# Side-chain swaps in an antibody Fv against a Streptomyces ESX-1 secretion-associated protein

The target was an ESX-1 secretion-associated protein from Streptomyces: MTNANPTDLAGKAAEAVRNLNHATQAAKGNLIYPGDAYKVVASLRTLTQRLPQSFDQLSGFLGTLVKTGAVTADYGAPGDHLAEARSALASAAIITQTLTEHLDRTHNALAPLGWSGPLPDDDHDL

The starting Fv, with heavy (HC) and light (LC) chains each numbered sequentially, was: VH: QVQLQQPGAELVMPGASVKLSCKASGYTFTGYRMHWVKQRPGEGLEWIGEIYPGRGVTNDNQKFKGKATLTVDKSSSTAYMQLSSLTSEDSAVYYCARDRGRGYLADSMAYWGQGTSVTVSS VL: DIQMTQSPSSLSASLGGKVTITCKASQDVEKFLAWYQHKPGKGPRLLIHYASKLAPGIPSRFSGSGSGRDYSFSISNLEPVDIATYYCLQDFSDPTFGAGTKLELK

All structures and effects on binding described here were predicted by computation, and none was measured in a laboratory.

## HC G54→H and LC E30→Q

Combining HC G54→H with LC E30→Q gave a far poorer predicted binder. LC E30 had rested against target A42 and formed a salt bridge with target R45, whereas HC G54 had no steady partner. The variant could not be placed reliably, so loss of the charge pair and crowding at the glycine were only possible causes.

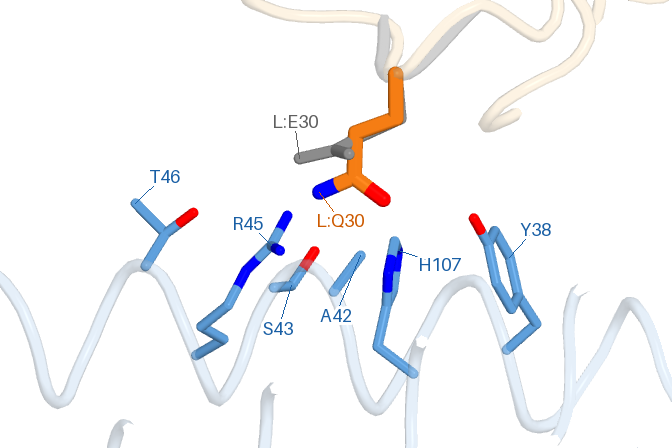
LC E30→Q overlaid on the earlier pose, with the old side chain gray, the new one orange, and target residues including A42 and R45 blue. These views use one predicted model apiece and draw its polar contacts as dashes; some don't hold up in repeat predictions, and the text doesn't count them.

## HC G31→I and LC E30→Q

With HC G31→I and LC E30→Q, the modelled interaction became much weaker. The backbone of HC G31 had hydrogen-bonded to target W115, and no dependable complex emerged after the swaps. A branched side chain may have disturbed that approach, although the missing LC charge could also have been responsible.

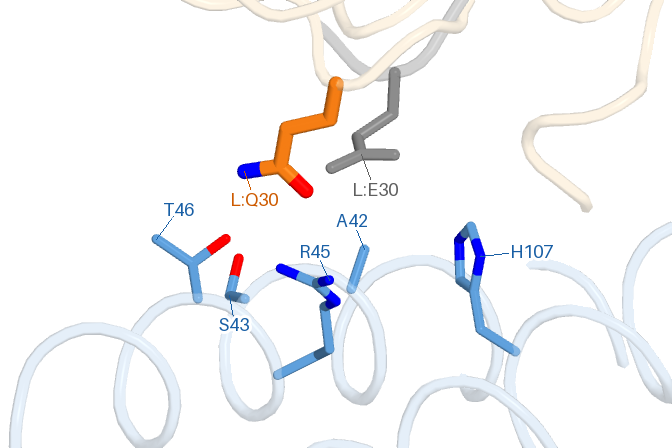
LC E30→Q beside target A42, R45 and T46.

## HC Y32→V and HC G54→S

The pair HC Y32→V and HC G54→S was predicted to be strongly deleterious. HC Y32 had lain along target W115, S116 and G117, hydrogen-bonding to the backbone of the last two. Valine lacks that reach, but the new arrangement was too uncertain to implicate either swap.

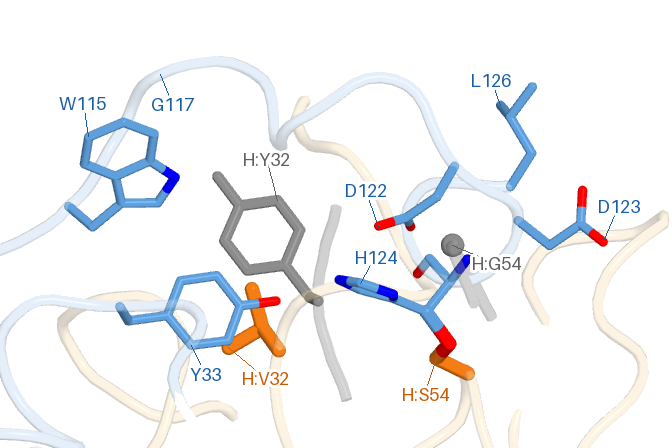
HC Y32→V and HC G54→S with target W115, G117 and D123.

## HC Y52→F and HC D99→L

The design carrying HC Y52→F and HC D99→L was expected to be a weaker binder. HC F52 preserved the contact with target I32. HC L99 still touched target Y33 but lost the aspartate's hydrogen bond, perhaps without fitting well enough to compensate. Elsewhere, HC V57 met target G29, and HC L105 left target G35.

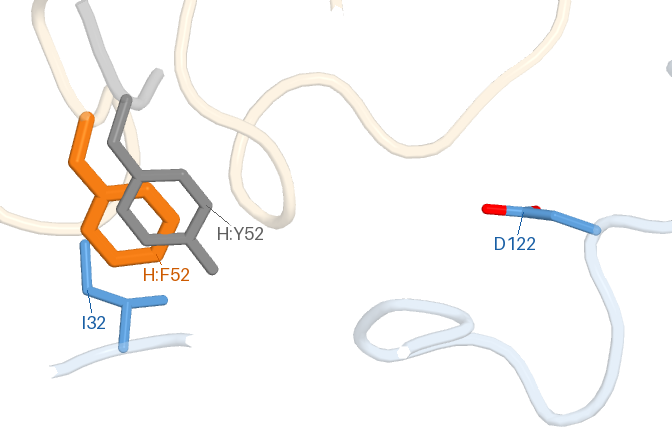
HC Y52→F near target I32 and D122.

## HC Y52→L and HC G54→Y

Introducing HC Y52→L and HC G54→Y greatly weakened the modelled interaction. One swap removed the ring lying against target I32, and the other put a large ring where there had been no side chain. Either might have spoiled the fit of CDR-H2, but no trustworthy structure showed how.

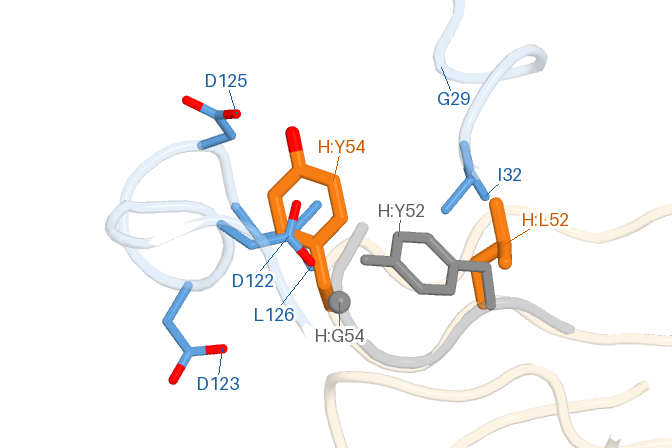
HC Y52→L and HC G54→Y overlaid on the earlier pose, with target G29, I32 and D123.

## HC G54→D and HC D99→L

HC G54→D together with HC D99→L made a much poorer predicted binder, whose placement was unresolved. Leucine could not supply the aspartate's hydrogen bond to target Y33. The recurring losses on replacing HC G54 also suggested that its loop needed glycine's small size or backbone freedom.

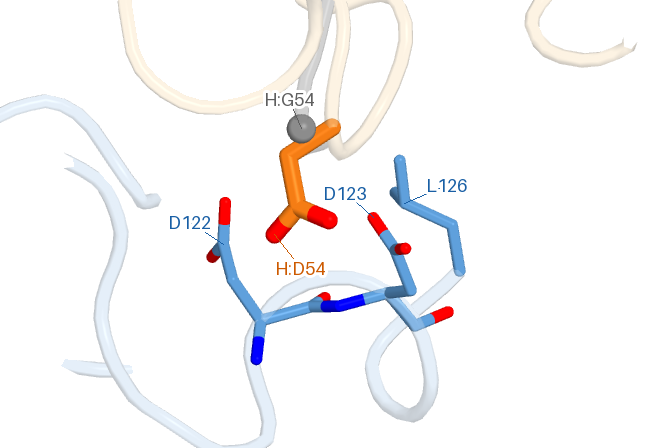
HC G54→D overlaid on the earlier pose, near target D122, D123 and L126.

## HC R55→K and HC L105→T

The swaps HC R55→K and HC L105→T were predicted to be deleterious together. HC K55 kept the hydrogen bond to the backbone of target A26 but no longer leaned on target G29. HC L105 had nestled among target G35, Y38 and A111 and made a backbone hydrogen bond with target L113. The smaller, more polar threonine held none of these contacts. Vacating this largely nonpolar patch probably cost more than HC Y104 recovered by reaching target P112.

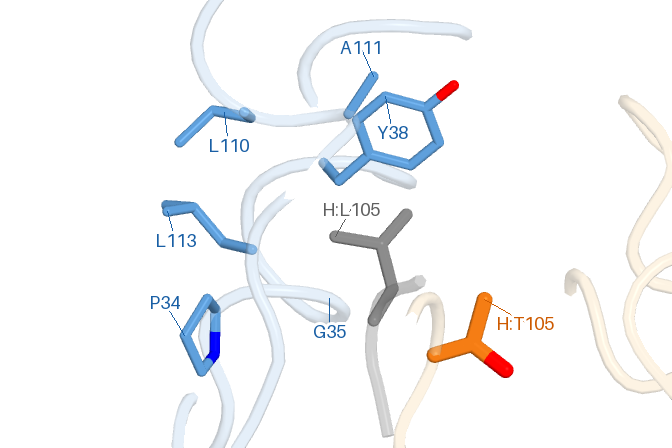
HC L105→T among target G35, Y38, A111 and L113.

## HC G54→K and LC F32→E

After HC G54→K and LC F32→E, the Fv was expected to be a far weaker binder. LC F32 had pressed against target Y38 and K39, and the variant found no convincing position. Glutamate might have complemented the lysine but could hardly replace an aromatic face, and the glycine swap was again suspect. The starting Fv remained the working design.

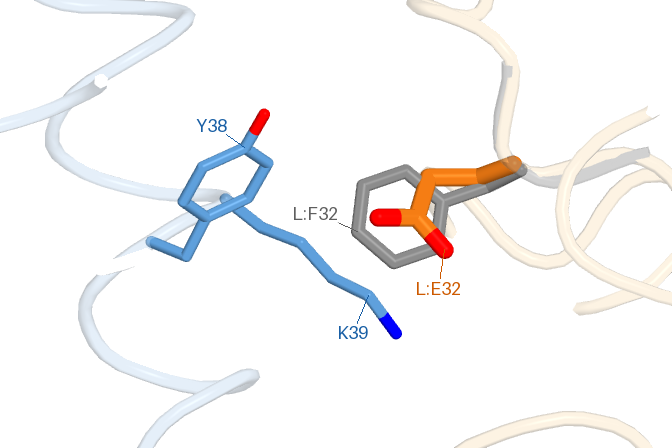
LC F32→E overlaid on the earlier pose, beside target Y38 and K39.

## HC Y52→F, HC Y104→V and HC L105→H

Combining HC Y52→F, HC Y104→V and HC L105→H produced a better predicted binder, which became the working design. HC Y104 had only grazed the target. In a shifted pose, HC V104 settled among target P34, G35, Y38, L110, A111 and L113, taking over the backbone hydrogen bond to the last of these.

HC H105 lay against target Y38 and hydrogen-bonded to it, while HC F52 stayed on target I32. HC R55 gained a hydrogen bond to the backbone of target G29, but LC Y50 lost its bond to target Y38 and LC E30 slipped off target A42. Valine's fuller coverage of the nonpolar patch plausibly helped, although no swap was tested alone.

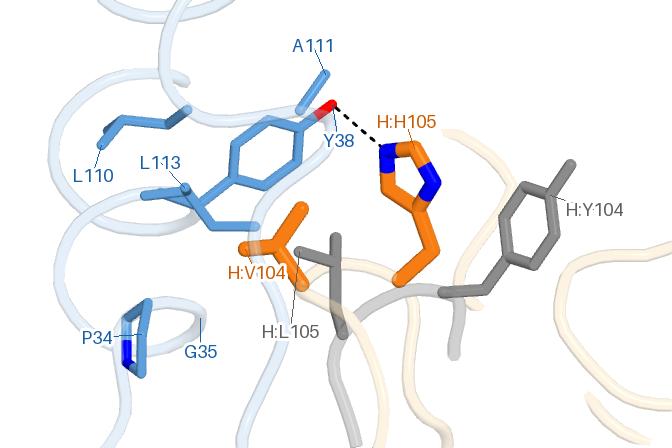
HC Y104→V and HC L105→H near target P34, Y38 and L113, with the old binder overlaid on the new pose.

## HC R33→P, HC R55→Y and HC H105→F

With HC R33→P, HC R55→Y and HC H105→F, the modelled interaction grew far weaker than the working design's, and its geometry became uncertain. HC R33 had formed a salt bridge with target D36 and hydrogen bonds with target N30 and Y33. HC R55 had bonded to the backbone of target G29 and L31, and HC H105 to target Y38. The swaps probably dismantled much of this polar network, since proline lacks both charge and a backbone NH, and phenylalanine has no polar side-chain group.

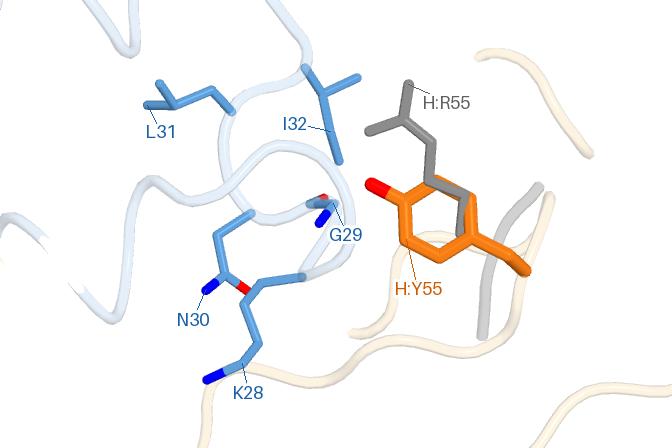
HC R55→Y overlaid on the earlier pose, near target G29, N30 and L31.

## HC G31→S and HC Y111→W

HC G31→S with HC Y111→W yielded a poorer predicted binder. The glycine's backbone hydrogen bond to target W115 gave way to glancing contacts, and neither residue at HC 111 engaged the target steadily. HC R55 also lost its packing against target G29, and HC H105 its hydrogen bond to target Y38, suggesting a disturbance that spread across the loops.

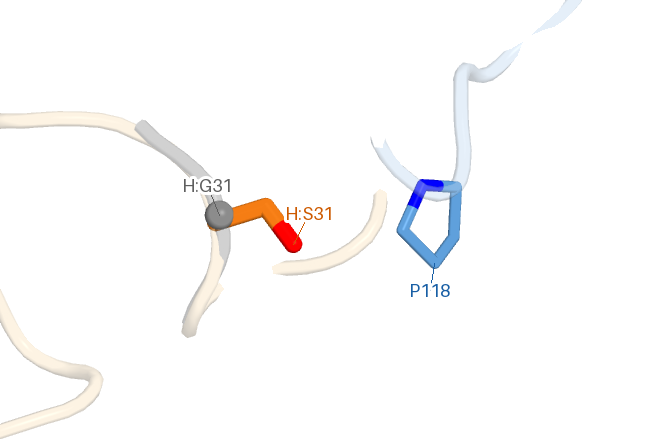
HC G31→S near target P118.

## HC Y32→F and HC D99→I

The pair HC Y32→F and HC D99→I was predicted to be beneficial and joined the working design. HC F32 gave up the tyrosine's contacts with target W115, S116 and G117 and merely brushed target Y33. HC I99 rested against that same ring without the aspartate's hydrogen bond.

As the pose shifted, HC R102 came to lie against target Y33 and W115, HC G31 moved its backbone hydrogen bond from target W115 to Y33, and HC H105 lost its bond to target Y38. The new packing may have outweighed the polar losses. The earlier leucine at HC 99 had different companions, so the comparison did not establish isoleucine as superior.

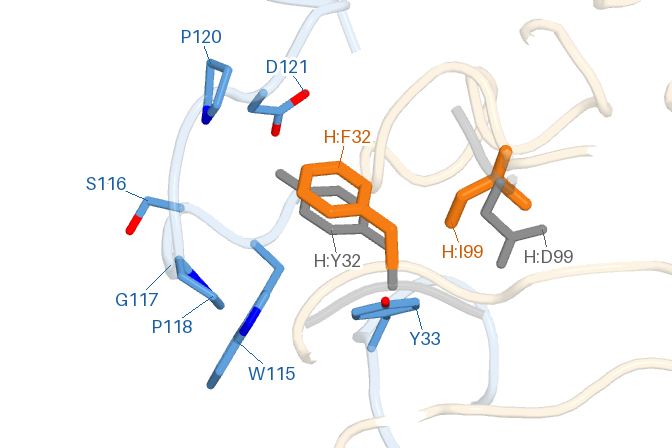
HC Y32→F and HC D99→I with target Y33, W115, S116 and G117.

## HC A106→E and LC D94→S

Adding HC A106→E and LC D94→S strengthened the modelled interaction, and both swaps were carried forward. HC A106 had skimmed target D123, but LC D94 and both new residues lacked steady partners. HC R102 gained contact with target S116, yet the swapped residues' own contacts did not explain the improvement.

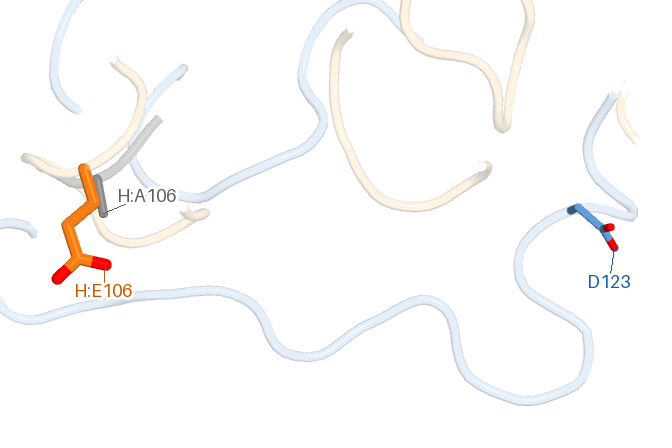
HC A106→E near target D123.

## HC R100→K and LC P95→D

The combination of HC R100→K and LC P95→D was predicted to be neutral and was not kept. Neither position held the target before or after. New contacts from HC F52, R55 and R102 to target L119, D122 and S116, respectively, brought no evident advantage.

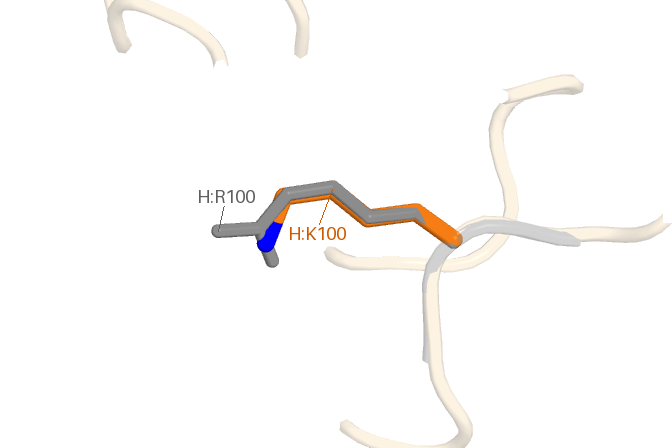
HC R100→K, with no target residue close enough to draw.

## HC R100→K, HC G103→K and LC P95→D

HC R100→K, HC G103→K and LC P95→D left the modelled interaction about as strong as before, so the working design stood. HC K103 lay against target G114, which the glycine had only grazed, and HC R102 gained a backbone hydrogen bond with target W115. The other swapped positions still had no steady partners.

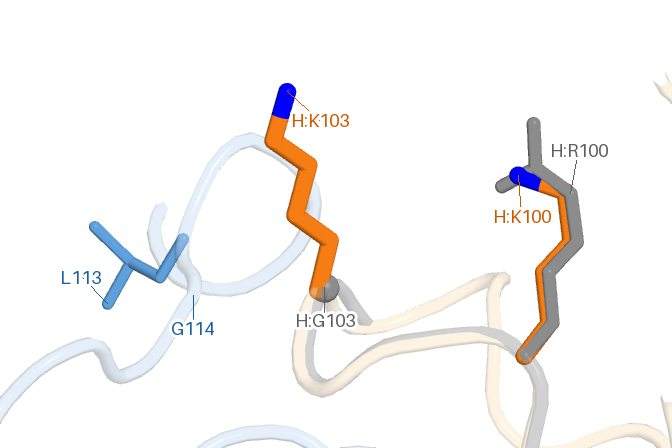
HC G103→K and HC R100→K with target L113 and G114.

## The final design and what the target favored

The best design carried HC Y32→F, Y52→F, D99→I, Y104→V, L105→H and A106→E, together with LC D94→S. It was a far better predicted binder than the starting Fv, with a confidently modelled interface.

Its sequence was: VH: QVQLQQPGAELVMPGASVKLSCKASGYTFTGFRMHWVKQRPGEGLEWIGEIFPGRGVTNDNQKFKGKATLTVDKSSSTAYMQLSSLTSEDSAVYYCARIRGRGVHEDSMAYWGQGTSVTVSS VL: DIQMTQSPSSLSASLGGKVTITCKASQDVEKFLAWYQHKPGKGPRLLIHYASKLAPGIPSRFSGSGSGRDYSFSISNLEPVDIATYYCLQDFSSPTFGAGTKLELK

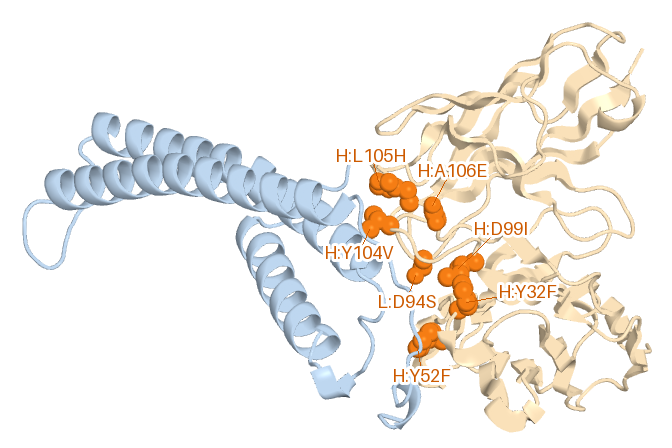
The final complex, with the target pale blue, the binder pale orange and side chains differing from the start as orange spheres.

The predictions favored a compact hydrophobic residue, HC V104, on the patch around target P34, G35, Y38 and A111, with its backbone bonded to target L113. They also favored rings and nonpolar surfaces around the target's tyrosines: HC F52, I99 and the long side chain of R102 at target Y33, and HC H105 and LC F32 at target Y38. HC R102 further held the target's W115–G117 loop, while LC F92 covered target K39 and A42.

Complementary charges surrounded this packing, pairing HC R33 with target D36, HC D107 with target K39, and LC E30 with target R45. HC R55 supplied hydrogen bonds to the target backbone at G29 and L31.

The predictions disfavored designs that replaced the glycines at HC 31 or 54, removed the charge of HC R33 or LC E30, put an acid in place of LC F32, or left the nonpolar patch empty. Because swaps always came in groups, each preference remained an inference from combinations.